# Fitting a minibinder to a cyanobacterial VOC family protein

How can a small helical protein cover a surface that mixes oily side chains with polar groups? Burying hydrocarbon is usually favorable, but a polar group taken out of water generally needs a new hydrogen-bond partner. The target here, a VOC family protein from Cyanophyceae, poses this problem across a set of strands and their neighboring loops.

Target sequence: MNPFQTPGAFSWCELITSDTSAAKVFYEGVFGWRFKEGTVTGAEYSVIEVEGREIGGISPVPASSPGMKPTWGVYVTVEDLDRTLQKVEELGGTVLLPPIPIPPASRFALIQDPQGANLAVIDHGSPVG

Starting binder, 84 residues: SFSPDREVTFSDVLDVIYSAGLQRLFLDYVERKMKGVVDEIRRKGKKLTYRSVREELKKRAKKDKAHKFFLKVLEDYVEEQENN

Predicted complex (target, then binder):
């Protein structure tokens, strides 16, 4: 199963943390995660790999907010972000942050369910083509 | 002790907004939007406080969902601190 191409699936988990080196040691010890190093938007970004599959990332708190509390977040993949956001509002949810583009073709937004839980939603354009 | 009139830093303001549990891509977006808020407060010669940030966010929230969200997070934070 390819969660980036399965509408409605959780597609990415991301940790923002105050000490990425310590976090990687911890999660390698607990879960056996492996890491591929890179950058996203100029920030350090470690891609989490499990049996060769990329499942999420670890990145530091921004330099502008060193006191940010470490946190995990998740994304759900959708086929059509605009249609999804319309349905969110119809069902009593709220669009907290409007669609923000990610080159080359993805967009993401932040929603809140009617009970107050926040969730990131991402549209990768056309699945598989 | 807590006061919404105490002078704060840009980092203090971002810490509050980021307490909403945001992912990497949102962090850059939030920082850019809030820098605009802080720059306007400073341009007006006002002190950077949770009160002045709230006032500027109220103006912007009328036309911008992102600033409305930031305002809600900041108002919840201030209320929590005042009730502590």

Every structure and binding outcome here comes from prediction, and none has been measured. Each candidate makes one substitution in the reference, meaning the best design so far, which at first is the starting binder.

## Helices 1 and 2

Binder R24, in helix 2, reaches across the target's strands. What does R24N do?

Result: Predicted affinity is about unchanged, and R24 stays. Arginine lies against target I16, V40, A43 and Y45 and hydrogen-bonds to S59 and the P60 backbone, while its own backbone bonds to E14. Asparagine keeps the S59 bond and touches E14 and I16. New contacts from neighboring binder residues may offset its shorter reach.

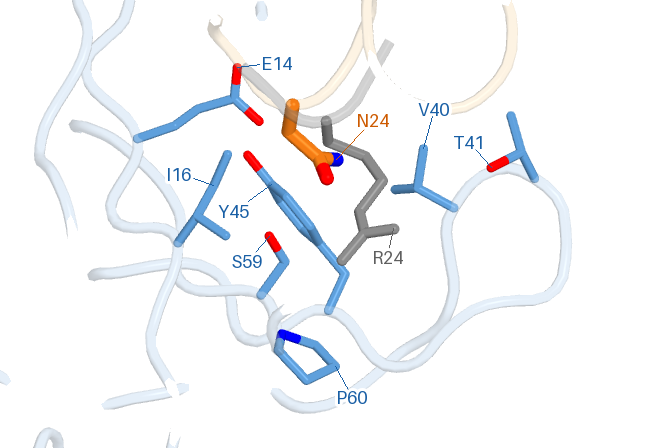
R24N beside target E14, I16, Y45 and S59, with the old side chain gray, the new one orange and target residues blue. Only one of the repeated predictions is pictured each time, with dashes for its possible hydrogen bonds; a bond that most other predictions lack is treated as absent in the text.

In helix 1, binder D15 faces a target loop. How does D15T fare?

Result: Predicted affinity increases, and T15 enters the reference. Aspartate hydrogen-bonds to target S65 and the M68 backbone and touches G67, whereas threonine keeps only the S65 bond. The contacts alone do not explain the gain, though a neutral group may cost less to withdraw from water.

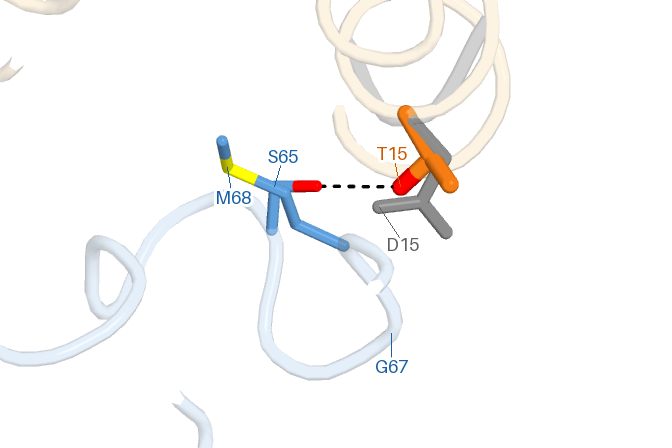
D15T beside target S65, G67 and M68.

What happens when E31Q removes a negative charge from the binder's helix 2?

Result: This candidate is less likely to bind, by the model, so E31 remains. Both side chains hydrogen-bond to target S64. Elsewhere some contacts form, while binder Q23, L25 and F26 lose target G73, F108 and I100, respectively. That rearrangement may account for the loss.

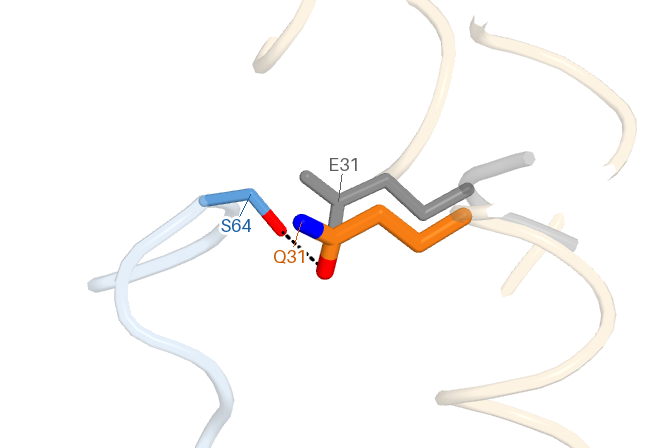
E31Q beside target S64.

Binder D28 is another acid in helix 2. What follows from D28A?

Result: Predicted affinity holds roughly steady, and the reference keeps D28. The hydrogen bond to target T41 disappears, and alanine finds no lasting partner. That bond therefore seems dispensable.

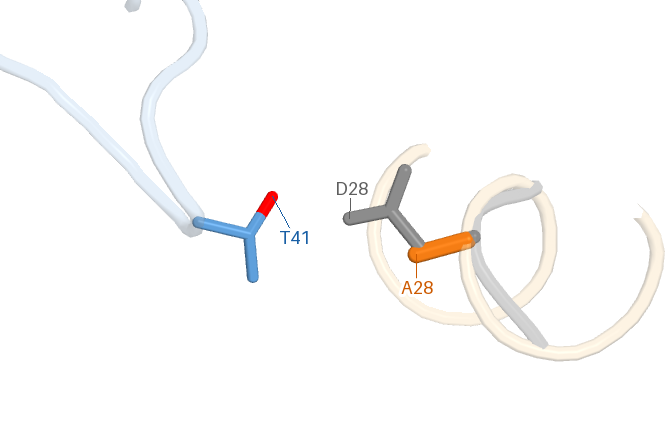
D28A beside target T41.

## Helix 4 and the loop before helix 2

Binder F69 projects from helix 4. How does F69V, a smaller hydrophobic residue, compare?

Result: Predicted affinity decreases sharply, and F69 is retained. Phenylalanine rests on target L96, L97 and L110. With valine, the model cannot place the binder reliably, so there are no new contacts to read. Valine may be too short to cover these leucines.

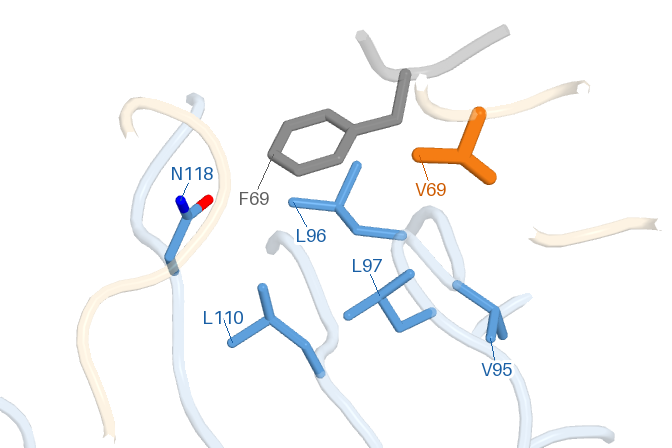
F69V with target L96, L97 and L110.

Binder Q23 sits in the loop leading into helix 2. What is the effect of Q23A?

Result: By the model, binding becomes less likely, so Q23 stays. Glutamine touches target E14, G73 and Y75 and hydrogen-bonds to the V74 backbone. Alanine reaches only Y75, and binder R24 and F26 also shed contacts, suggesting that a methyl group does too little here.

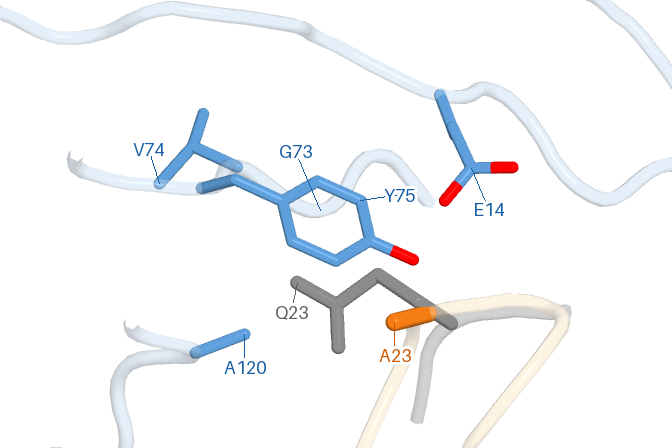
Q23A among target E14, G73, V74 and Y75.

And Q23T, which puts a short polar side chain in the same place?

Result: The candidate is about as likely to bind as the reference, by the model, and is not adopted. Threonine touches target G73 and Y75, trading the V74 backbone bond for one to Y75. This bond, with others gained elsewhere, may compensate for contacts that binder F26 loses.

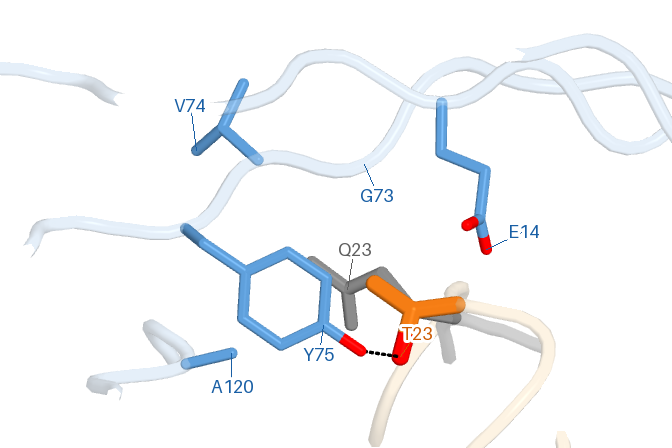
Q23T among target G73, V74 and Y75.

## The flanking helices, 1 and 4

Binder L14 lies in helix 1. What does the larger side chain of L14Y bring?

Result: Predicted affinity decreases, leaving L14 in place. Leucine only grazes target S64 and S65, while tyrosine settles against S64. Other contacts appear, but binder F26 loses target I100, binder Y29 loses target P98, and the salt bridge from binder K65 to target E89 breaks. These distant losses may outweigh the gains.

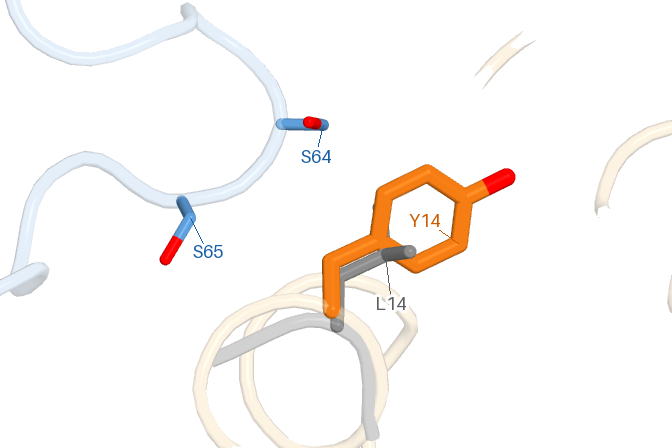
L14Y beside target S64 and S65.

In the binder's helix 4, how does K65Y, exchanging a charge for an aromatic ring, turn out?

Result: There is little change in predicted affinity, and the reference stands. The salt bridge to target E89 becomes a hydrogen bond, and tyrosine also meets target V95 and P98. The exchange appears roughly even.

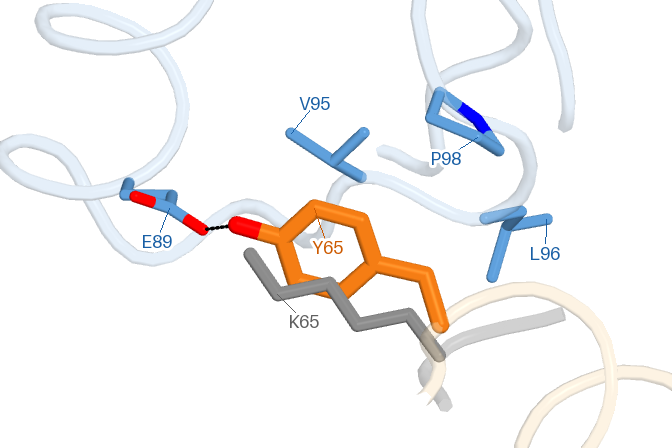
K65Y near target E89, V95 and P98.

One helical turn along, what comes of placing a flexible side chain in the binder with F69M?

Result: The model makes this candidate less likely to bind, so F69 stays. Methionine still touches target L96 and L97 but misses L110. Taken with valine, this suggests that the patch needs the breadth of the ring as well as its hydrophobicity.

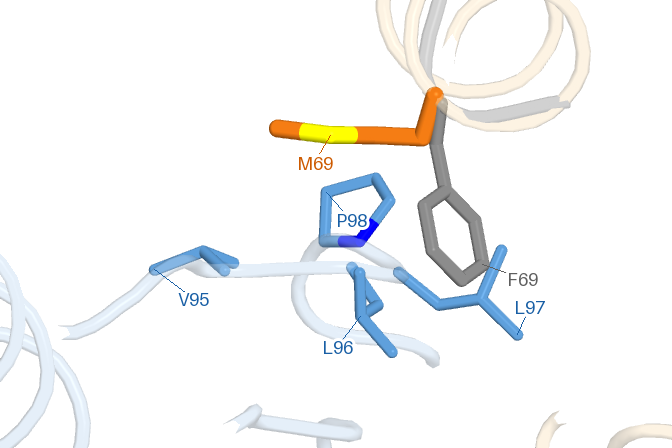
F69M near target L96 and L97, with the old binder laid onto the new pose.

## Around the target's hydrophobic surfaces

Binder L27, in helix 2, lies where a target strand and loop meet. What does L27F do?

Result: Predicted affinity increases, and F27 is carried forward. Both residues contact target I16, P62 and M68, so the ring may simply fill that space better. Nearby, binder R24 gains target V40 and binder L25 gains target Y75, although binder Q23 and Y29 give up some contacts.

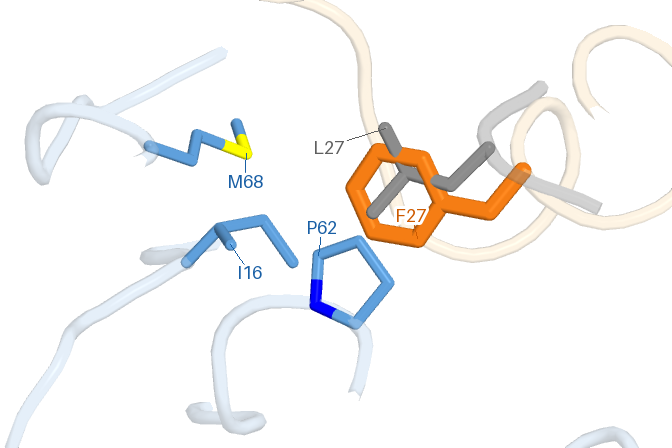
L27F among target I16, P62 and M68.

Y29F removes a hydroxyl from the binder's helix 2. Does it matter?

Result: Predicted affinity is much the same, and Y29 remains. Tyrosine touches target I100 in this reference, and phenylalanine touches both L97 and I100. The hydroxyl appears to contribute little.

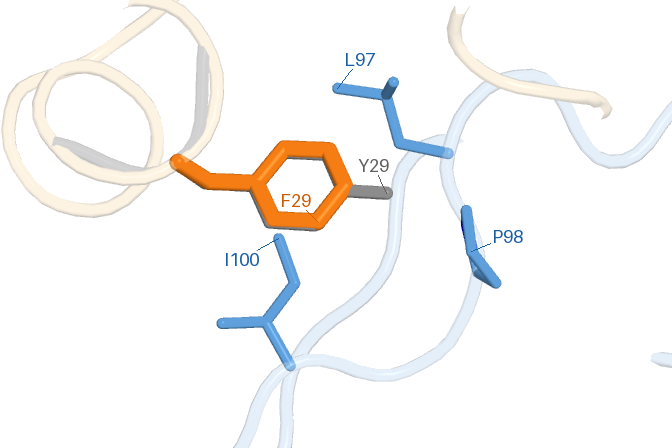
Y29F near target L97, P98 and I100.

Back in the binder's loop, how does the polar ring of Q23H perform?

Result: Predicted affinity decreases, and Q23 is kept. In this reference, glutamine touches target G73 and Y75 and bonds to the G73 backbone. Histidine bonds to the V74 backbone instead and adds contact with V74 and A120. These contacts do not explain the decline, though a rigid ring may fit less comfortably than glutamine or threonine.

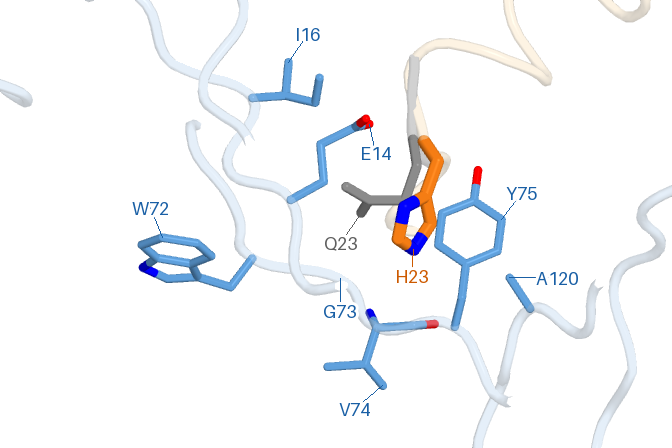
Q23H among target G73, V74, Y75 and A120.

What if K65I puts a branched hydrocarbon in the binder's helix 4?

Result: This candidate is more likely to bind, by the model, and becomes the reference. Lysine pairs with target E89 and touches V95. Isoleucine gives up the salt bridge and rests on V95 and P98, while binder Y29 regains target P98. Tyrosine reaches V95 and P98 too without a gain, so compact, wholly nonpolar packing may be the advantage.

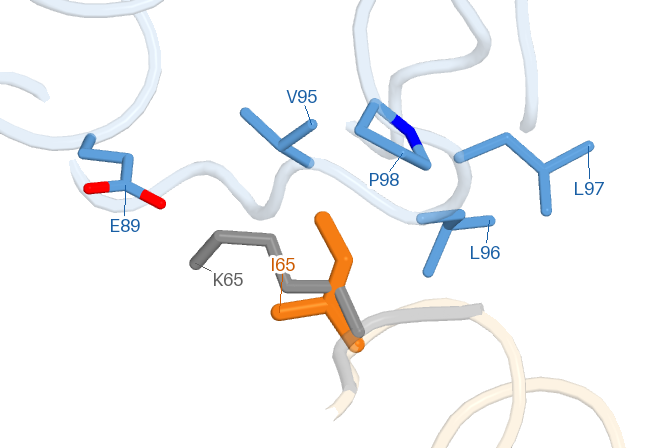
K65I near target E89, V95 and P98.

## Helix 2 beside the target's loops

How does isoleucine fare in the binder's helix 2, as D28I?

Result: Predicted affinity decreases steeply, and D28 stays. Aspartate now only brushes target T41, whereas isoleucine sits against it. That contact does not account for so large a loss, although a bulky branched residue may be awkward here.

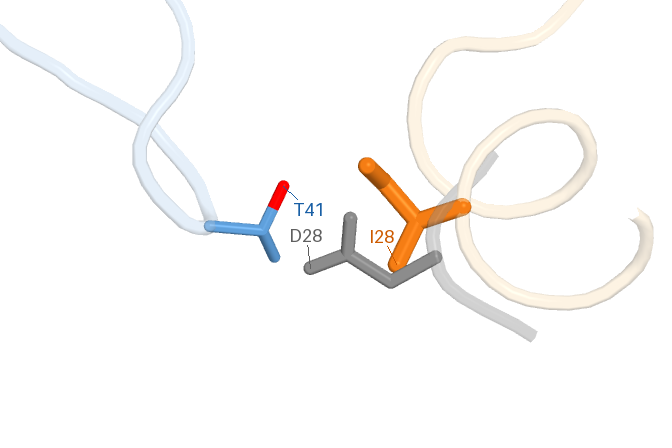
D28I beside target T41.

Next door in the binder, what is the consequence of F27M?

Result: Binding is less likely, by the model, so the reference retains F27. Methionine meets the same target residues, I16, P62 and M68, and binder T15 and Q23 even gain hydrogen bonds. Since leucine and methionine both trail phenylalanine with the same partners, the ring's size and shape probably matter.

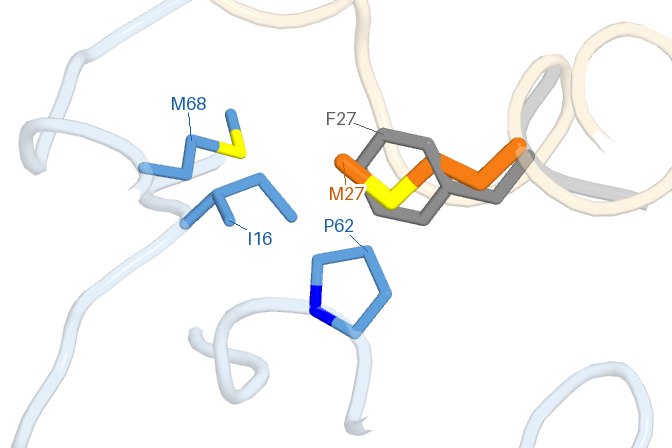
F27M among target I16, P62 and M68.

Proline restricts the backbone and often disturbs a helix. What does D28P do to the binder?

Result: Predicted affinity scarcely moves, and the reference is unchanged. Proline rests against target T41, which aspartate only skims. Contact with T41 is thus unlikely in itself to explain the isoleucine outcome.

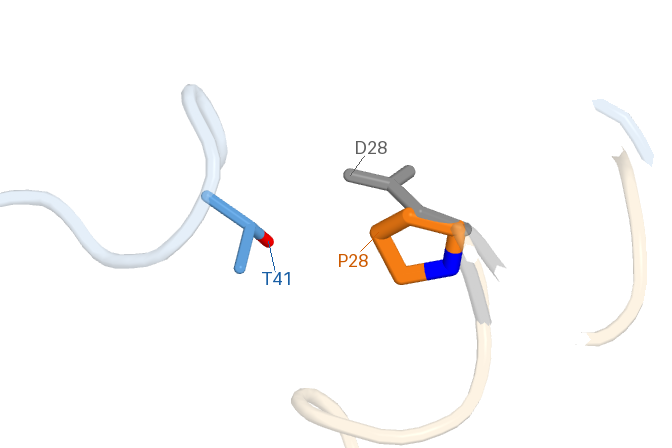
D28P beside target T41.

## What this target wants from a binder

The best design carries D15T, L27F and K65I. It is far more likely to bind than the starting design, by the model, and its interface is predicted with confidence.

Final sequence: SFSPDREVTFSDVLTVIYSAGLQRLFFDYVERKMKGVVDEIRRKGKKLTYRSVREELKKRAKKDIAHKFFLKVLEDYVEEQENN

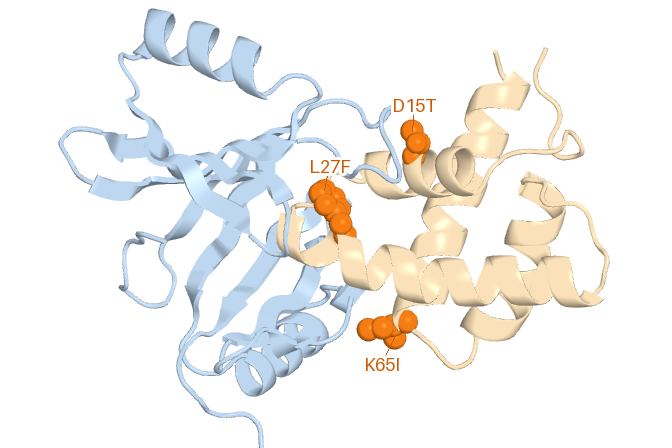
The whole final complex, with the target pale blue, the binder pale orange and the substituted side chains T15, F27 and I65 as orange spheres.

The predictions favor a broad hydrophobic face built from helices 2 and 4. Phenylalanine is the preferred residue among those tried at binder position 27, against target I16, P62 and M68, and at position 69, against target L96, L97 and L110. At binder position 65, isoleucine on target V95 and P98 is favored over a salt bridge. Binder L25, F26 and F70 extend this face, though no substitution tests them, and either tyrosine or phenylalanine serves at position 29.

Among the binder's polar residues, the predictions favor threonine at 15 for target S65, glutamate at 31 for target S64, and glutamine or threonine at 23 beside target G73 and Y75. Binder position 24 accepts arginine or asparagine, both of which bond to target S59.

They argue against valine or methionine at binder position 69, methionine at 27, alanine or histidine at 23, glutamine at 31 and tyrosine at 14. Position 28 tolerates aspartate, alanine or proline, but isoleucine there is strongly disfavored. Across this site, predicted affinity seems to depend more on how well a side chain fits than on how many residues it touches.